The target was a DUF971 domain-containing protein from Burkholderiales, possibly a single domain of a longer chain. The site lay along its N-terminal strand, a later strand with the loop that follows it, and one helix residue.

Target sequence: MIEELLIDQQREVLTLRLEDGRRIDLPDAMLRASCKCAFCESGRRKGEPPLVAEGTHIVGWESMGAAIHLKFSDGHARGIYPYPYLLTLAEAQATELPTAP

The binder was a 115-residue nanobody, numbered here sequentially along the chain, with no antibody scheme.

Starting sequence: EVQLVESGGGLVQAGESLRLSCAASGSLSNALEAGWYRQPPGKQREGVAAILPGNITLYAESVKGRFAISKANAKNTVYLQMNSLRPEDTAVYYCKVLIGTTSYWGQGTQVTVSS

Co-folded model of the target and the binder:
């Protein structure tokens, strides 16, 4: 489970600290590309996924109960990320990278 | 319906500490967010720290390790302990509490850190 979220504007990542001690960095650009709001999902259905500019980063947040609302530097502020979805993204990324003991 | 009153701000020197308090007129036991935001001079308001459901804490990296958020439900109060203050921490600090679908904000307390 998630114990802590860290918005790291300098490294442009969202860091999750899990209760088992793991620390997983989710790049802000990857989070922006993974937005599931109605606009982004409509674009994907049309073959036009979100275009993520270099340097896209989180500029704000707000809790939405069991989710976090993320605001990005490109002006996109519709992204709501349930905590289970953040964990899904973290697990998918960990599977793609070597796991340190 | 819920009123929030911040206190504990002031003028301090770099490296010193302050503790902000946010007293709520109602219960914080069911808050979906209890946290602190700040507005530096000439900048947009930015998030600082929050306690989220499941006791998840959220921090801006710029304050991690220097600031600590806590909540005392028995006192209906949210605290922000600010250590190792820097001039760039100068801002009006606002308490925010989300209950249900309604966000409540305090009036803000000024923190000024001189070099």
């Amino acid at each position: 489970m998630i114990e802590e979220l860290l918005i790291d504007q300098q490294r442009e990542v969202l860091t999750l600290r899990l209760e088992d001690g793991r620390r997983i960095d989710l790049p802000d650009a990857m989070l922006r590309a993974s937005c599931k709001c109605a606009f982004c999902e409509s674009g994907r259905r049309k073959g036009e996924p979100p275009l993520v500019a270099e340097g896209t980063h989180i500029v704000g947040w707000e809790s939405m109960g069991a989710a976090i609302h993320l605001k990005f530097s490109d002006g996109h502020a519709r992204g709501i990320y349930p905590y289970p979805y953040l964990l899904t993204l973290a697990e998918a990324q960990a599977t793609e990278l070597p796991t340190a003991p | 319906e819920v009123q929030l009153v911040e206190s504990g701000g002031g003028l301090v020197q770099a490296g010193e500490s302050l503790r902000l308090s946010c007293a709520a007129s109602g219960s914080l036991s069911n808050a979906l967010e209890a946290g602190w935001y700040r507005q530096p001079p000439g900048k947009q308001r930015e998030g600082v720290a929050a306690i989220l459901p499941g006791n998840i804490t959220l921090y801006a990296e710029s304050v991690k390790g220097r600031f600590a958020i806590s909540k005392a439900n028995a006192k209906n109060t949210v605290y922000l302990q600010m250590n190792s203050l820097r001039p760039e921490d100068t801002a009006v600090y606002y308490c925010k509490v989300l209950i249900g679908t309604t966000s409540y904000w305090g009036q803000g307390t000024q923190v000024t850190v001189s070099s």

All structures and binding changes below came from computer prediction, and none was measured at the bench.

In the starting model, CDR2 ran alongside the target's first strand, with binder residues Thr57, Tyr59 and Glu61 making main-chain hydrogen bonds to target Glu3, Leu5 and Ile7. Binder Lys64 and Lys96 formed salt bridges with target Glu4 and Glu62, respectively. All substitutions were in the binder, and each mutant was built on and compared with the working design, the best one up to that point.

The first mutant, E33R/I56W, gave a large predicted loss. Glu33 in CDR1 had rested against target Ser63, and Ile56 in CDR2 against target Ile2. The mutant could not be placed reliably on the target, so its contacts were unknown. Both new side chains were bulkier and may have crowded the interface, but their effects could not be separated.

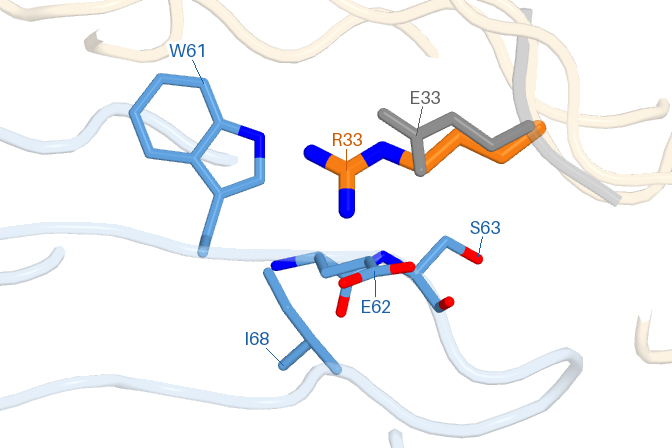
E33R laid onto the earlier pose near target Trp61, Glu62, Ser63 and Ile68, with the old side chain gray, the new one orange and target residues blue. Throughout, dashed lines are the polar contacts of just the one model drawn; the text counts only contacts that most of the models share.

K96N, in CDR3, decreased predicted affinity. Lys96 had paired with target Glu62, and no dependable binding mode emerged without it. Asparagine is shorter and uncharged, so the likely cost was the removal of a positive charge facing that carboxylate.

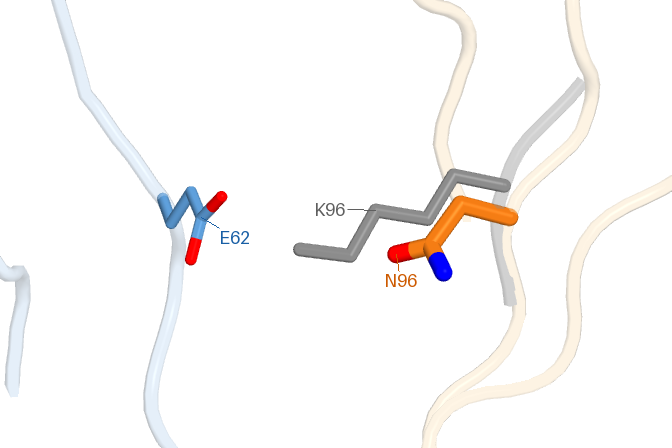
K96N beside target Glu62.

With I56Y/Y59I/L98H, predicted affinity fell sharply. Besides the Ile56 contact with target Ile2, this altered Tyr59, which lay against target Glu4 within the paired strand, and CDR3 Leu98, which grazed target Gly65. The resulting complex was too uncertain to interpret. It was another loss involving an aromatic ring at position 56, though the other substitutions could have contributed.

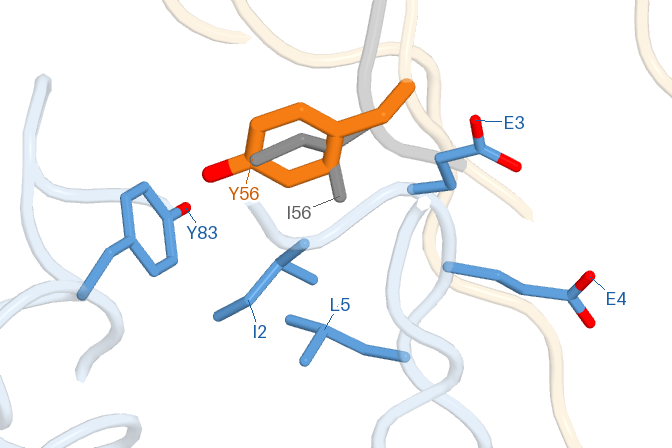
I56Y overlaid on the earlier pose, with target Ile2, Glu3, Glu4, Leu5 and Tyr83.

N55S left predicted affinity about where it was. Both asparagine and serine at this CDR2 position only brushed target Glu3, so there was apparently little to gain or lose.

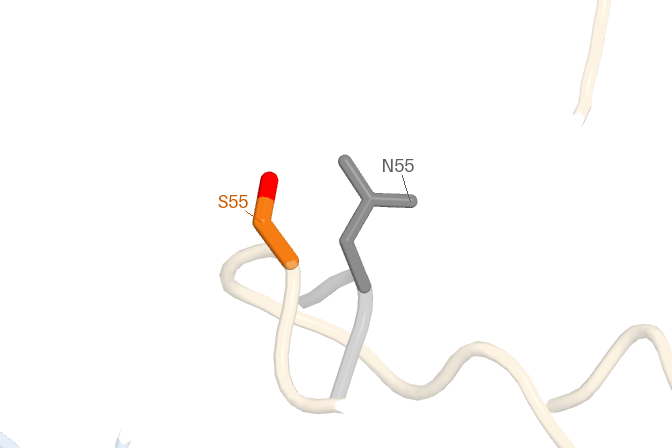
N55S, with no target residue near enough to be drawn.

S103T, in CDR3, also made no real difference to predicted binding. Ser103 had no consistent contact, and threonine just reached target Glu62. The salt bridge from binder Lys96 to Glu62 disappeared in this model without an evident penalty. Set beside K96N, that suggested a nearby positive charge might matter more than one exact pairing geometry.

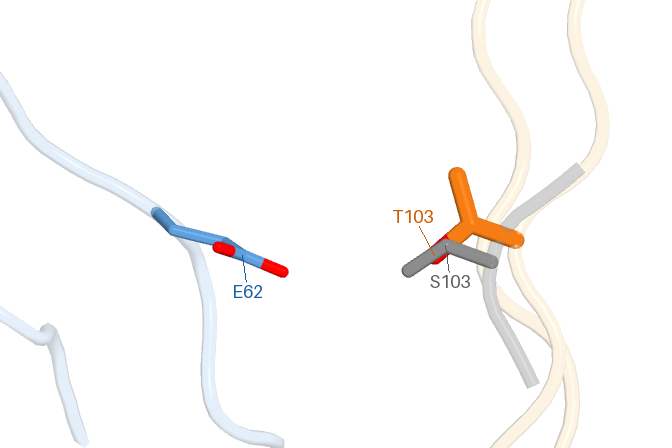
S103T near target Glu62.

T57V was neutral in the prediction. Valine kept the main-chain hydrogen bonds to target Glu3 and Leu5 and added some packing against Glu4. It resembles threonine in shape but lacks the hydroxyl, which pointed to the backbone doing the work at this CDR2 position.

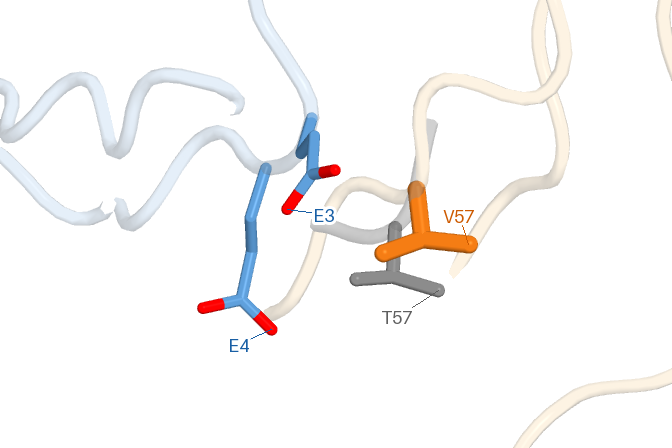
T57V next to target Glu3 and Glu4.

For L98F/S103T, predicted affinity was essentially unchanged. Phe98 settled against target Met64 and Gly65, where leucine had made only a glancing contact, while Thr103 had no lasting partner. The extra nonpolar contact brought no apparent benefit.

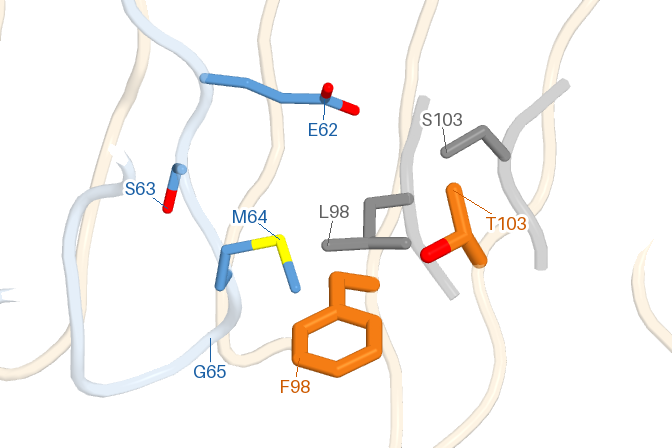
L98F and S103T, with target Glu62, Ser63, Met64 and Gly65.

T57M produced neither a predicted gain nor a loss. The backbone bonds to target Glu3 and Leu5 survived with a longer, unbranched side chain, supporting the reading from valine. The starting sequence was still the working design.

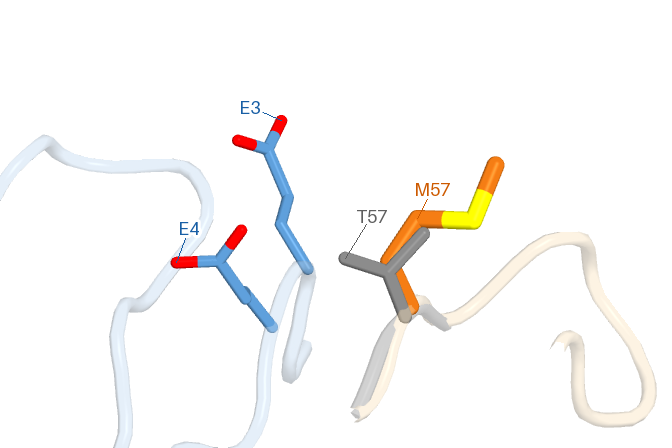
T57M alongside target Glu3 and Glu4.

E33Q/P53T increased predicted affinity and became the working design. Gln33 kept the contact with target Ser63 and added a hydrogen bond to its backbone. In CDR2, Pro53 had simply lain against target Gly65, whereas Thr53 hydrogen-bonded to that residue's backbone.

Both changes made chemical sense. Glutamine can donate a hydrogen bond where glutamate normally cannot, and it removed a negative charge near target Glu62. Threonine supplies donors that proline lacks. Neither was tried alone, so the gain belonged to the pair.

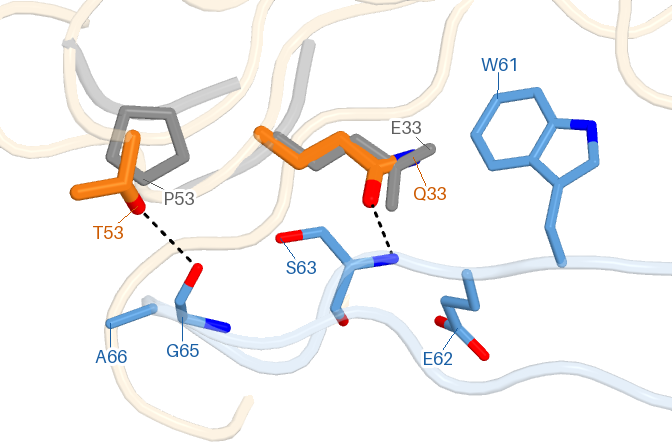
E33Q and P53T, with target Trp61, Glu62, Ser63, Gly65 and Ala66.

N30S/G54Y/S103A brought a large predicted gain, and all three substitutions were carried forward. Gly54 in CDR2 had made no steady contact, but Tyr54 lay against target Ala66 and Tyr83. Position 30 in CDR1 stayed out of the interface, and Ala103 gave up the faint touch that serine now had with target Glu62.

Nearby, binder Thr53 gained a hydrogen bond to target Ser63 and binder Ile56 reached target Leu5, while binder Gln33 lost its packing against Ser63. A ring covering previously unused surface was the most plausible source of the gain, although no mutant isolated it.

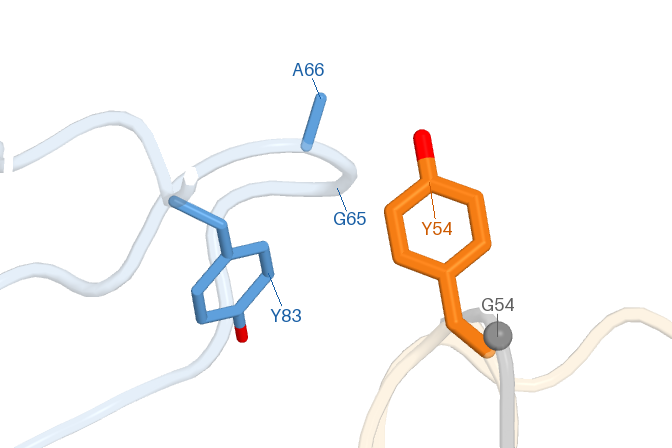
G54Y with target Gly65, Ala66 and Tyr83.

Y59N lowered predicted affinity. Asparagine preserved the main-chain bonds to target Leu5 and Ile7, but replaced the tyrosine's packing against target Glu4 with a hydrogen bond. The bond from binder Thr53 to target Ser63 was also lost. A small, probably solvent-exposed polar contact seemed a poor trade for the broad face of a ring.

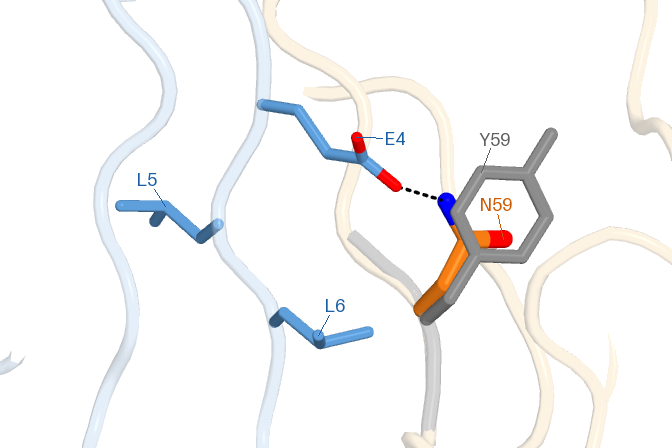
Y59N beside target Glu4, Leu5 and Leu6.

A large predicted loss followed T53L/I56W. Thr53 had been hydrogen-bonding to target Ser63 and Gly65, and Ile56 had been nestled among target Ile2, Leu5 and Tyr83. The mutant had no trustworthy pose. Leucine has no hydroxyl to offer and tryptophan may have been too big for the isoleucine's space, so either could have been responsible.

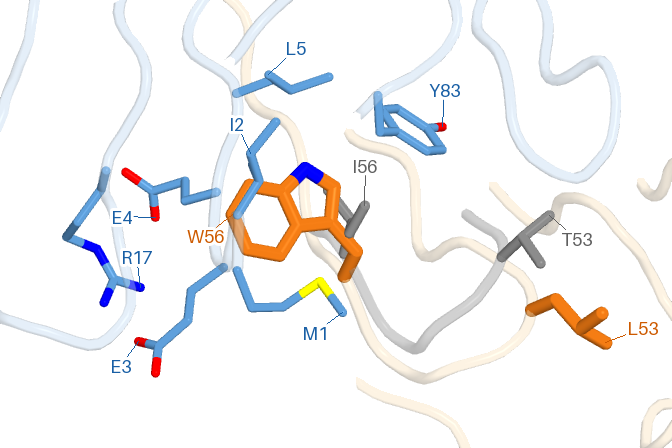
I56W and T53L superposed on the earlier pose, with target Met1, Ile2, Glu3, Glu4, Leu5, Arg17 and Tyr83.

A50V/T53Q/L58F, all in CDR2, reduced predicted affinity steeply. Ala50 had contacted target Trp61, Leu58 had fitted against target Leu5, Ile7 and Trp61, and Thr53 had bonded to the Ser63 to Gly65 stretch. No convincing complex was found. Every substitution enlarged a side chain already in contact, so overpacking was a reasonable guess, without singling out any one.

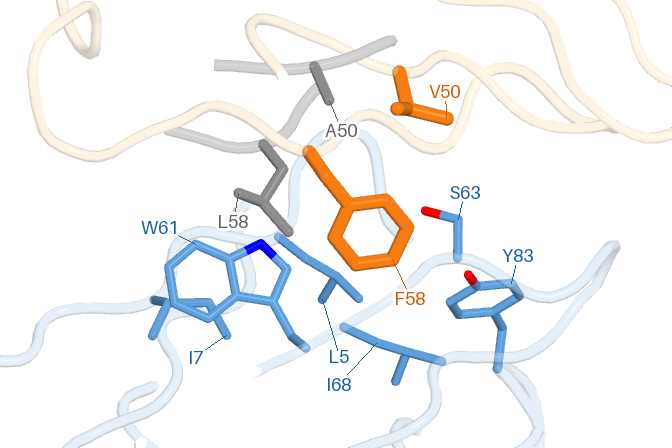
L58F and A50V, with target Leu5, Ile7, Trp61, Ser63, Ile68 and Tyr83.

T53Q/T57K/L98Y likewise gave a large predicted loss. It replaced Thr53 at the target loop, Thr57 in the strand pairing, and Leu98, which by now lay against target Glu62. Again the binding mode was unresolved. Positions 57 and 98 had each accepted other residues, which cast some suspicion on the longer glutamine at 53, but lysine and tyrosine were not cleared.

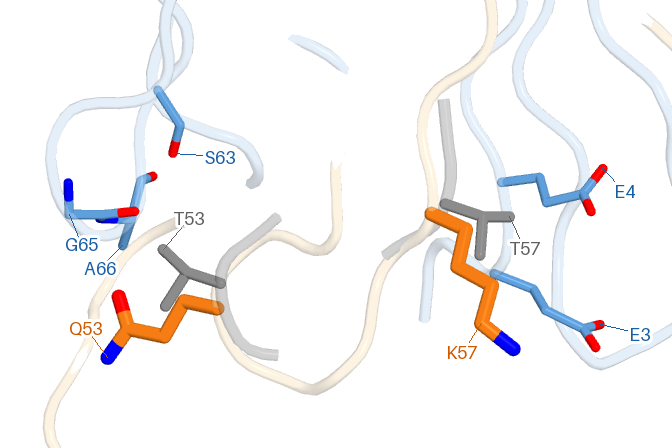
T57K and T53Q, with target Glu3, Glu4, Ser63, Gly65 and Ala66.

L98K raised predicted affinity and was adopted into the working design. Lysine kept leucine's packing against target Glu62, then added a salt bridge to it and a hydrogen bond to the backbone of target Ser63. As a single substitution, this was good evidence that the spot suited a long side chain with a positive tip, offering polar interactions that phenylalanine could not.

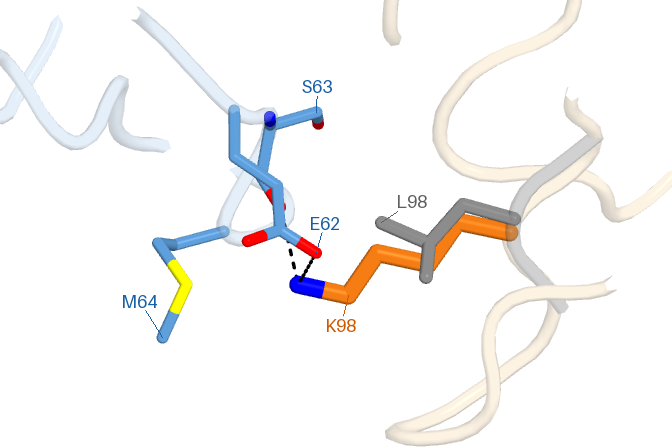
L98K with target Glu62, Ser63 and Met64.

I56R caused a large drop in predicted affinity. Isoleucine had sat among target Ile2, Leu5 and Tyr83, and with arginine the nanobody had no well-defined placement. Despite the nearby target Glu3 and Glu4, this patch appeared to need a compact hydrophobic residue. That also fitted the losses in mutants carrying tryptophan or tyrosine here, although only arginine was tested alone.

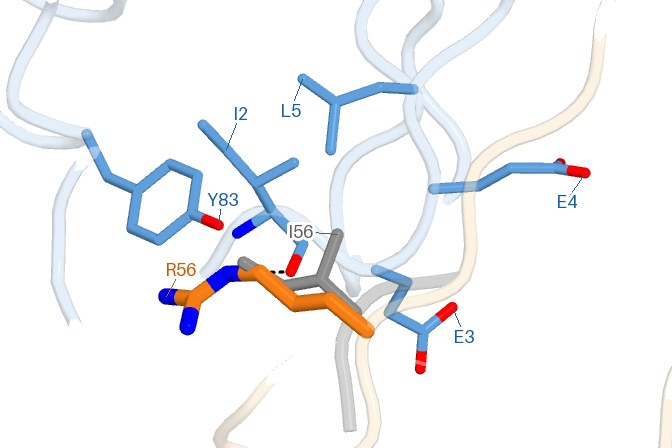
I56R near target Ile2, Glu3, Glu4, Leu5 and Tyr83.

K98D resulted in a large predicted loss. Aspartate made only marginal contact with target Glu62 and Ser63, losing the salt bridge and hydrogen bond. Binder Gln33 and Tyr37 also came away from target Trp61, and binder Thr53 lost its bond to Ser63. Placing a negative charge opposite Glu62 probably loosened this whole side of the interface.

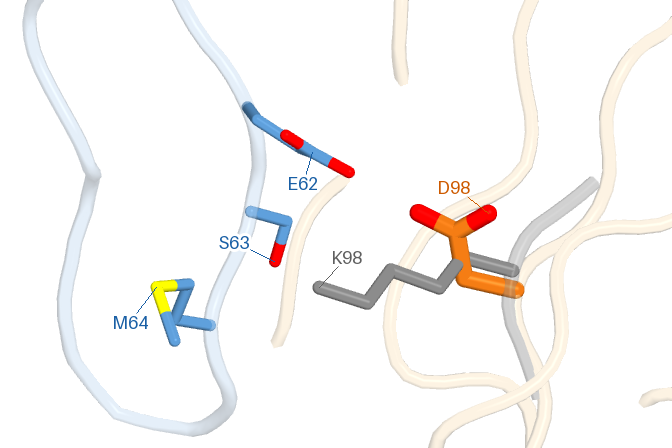
K98D with target Glu62, Ser63 and Met64.

Predicted affinity decreased greatly with Q33E/T57L/K98T. Gln33 had been touching target Trp61 and bonding to the Ser63 backbone, whereas glutamate merely rested against Ser63. Thr98 had no stable target contact. Leu57 kept the strand pairing but lost an additional hydrogen bond to the backbone of target Glu3, and binder Ile56 picked up contact with target Glu4. Given the earlier tolerance at 57, the changes at 33 and 98 were the likelier causes, though this mutant could not prove it.

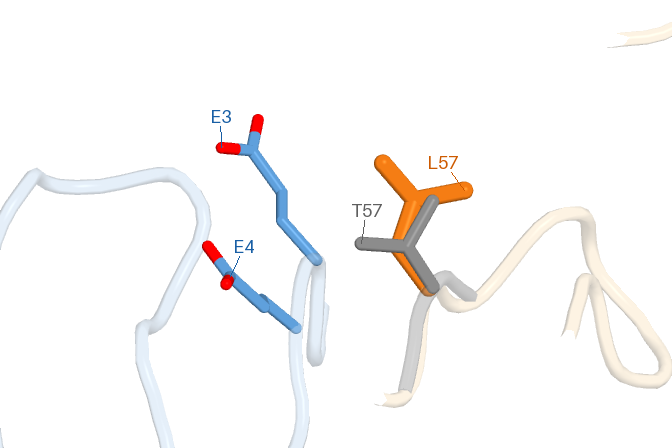
T57L beside target Glu3 and Glu4.

The best design overall was therefore the one reached with L98K, carrying N30S/E33Q/P53T/G54Y/L98K/S103A. It showed a large predicted gain over the start, and its interface was modelled with confidence.

Final sequence: EVQLVESGGGLVQAGESLRLSCAASGSLSSALQAGWYRQPPGKQREGVAAILTYNITLYAESVKGRFAISKANAKNTVYLQMNSLRPEDTAVYYCKVKIGTTAYWGQGTQVTVSS

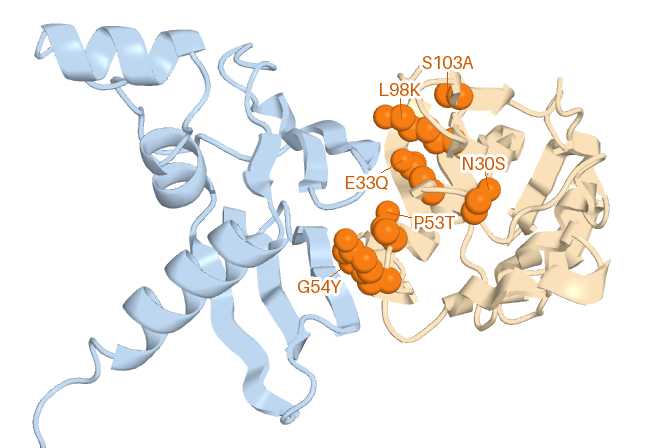
The whole final complex, with the target pale blue, the binder pale orange and the side chains that differ from the start as orange spheres.

Taken together, the predictions favored a binder that paired its backbone with the target's first strand through positions 57, 59 and 61, with binder Lys64 bridging to target Glu4. Position 57 accepted threonine, valine or methionine, while 59 did better with tyrosine than asparagine. Beside the strand, the best design kept compact nonpolar side chains: Ile56 against target Ile2, Leu5 and Tyr83, and Ala50 and Leu58 against target Trp61. Its added ring was at 54, where tyrosine covered target Met1, Ala66 and Tyr83.

Along target Glu62 to Gly65, the predictions favored lysines at binder positions 96 and 98 facing the glutamate, and neutral hydrogen-bonding residues, Gln33 and Thr53, facing the main chain. They argued most directly against arginine at 56, an acid at 98 and removal of the charge at 96. Larger residues at 50, 53 and 58, and aromatics at 56, also looked risky, though that evidence came only from combined substitutions.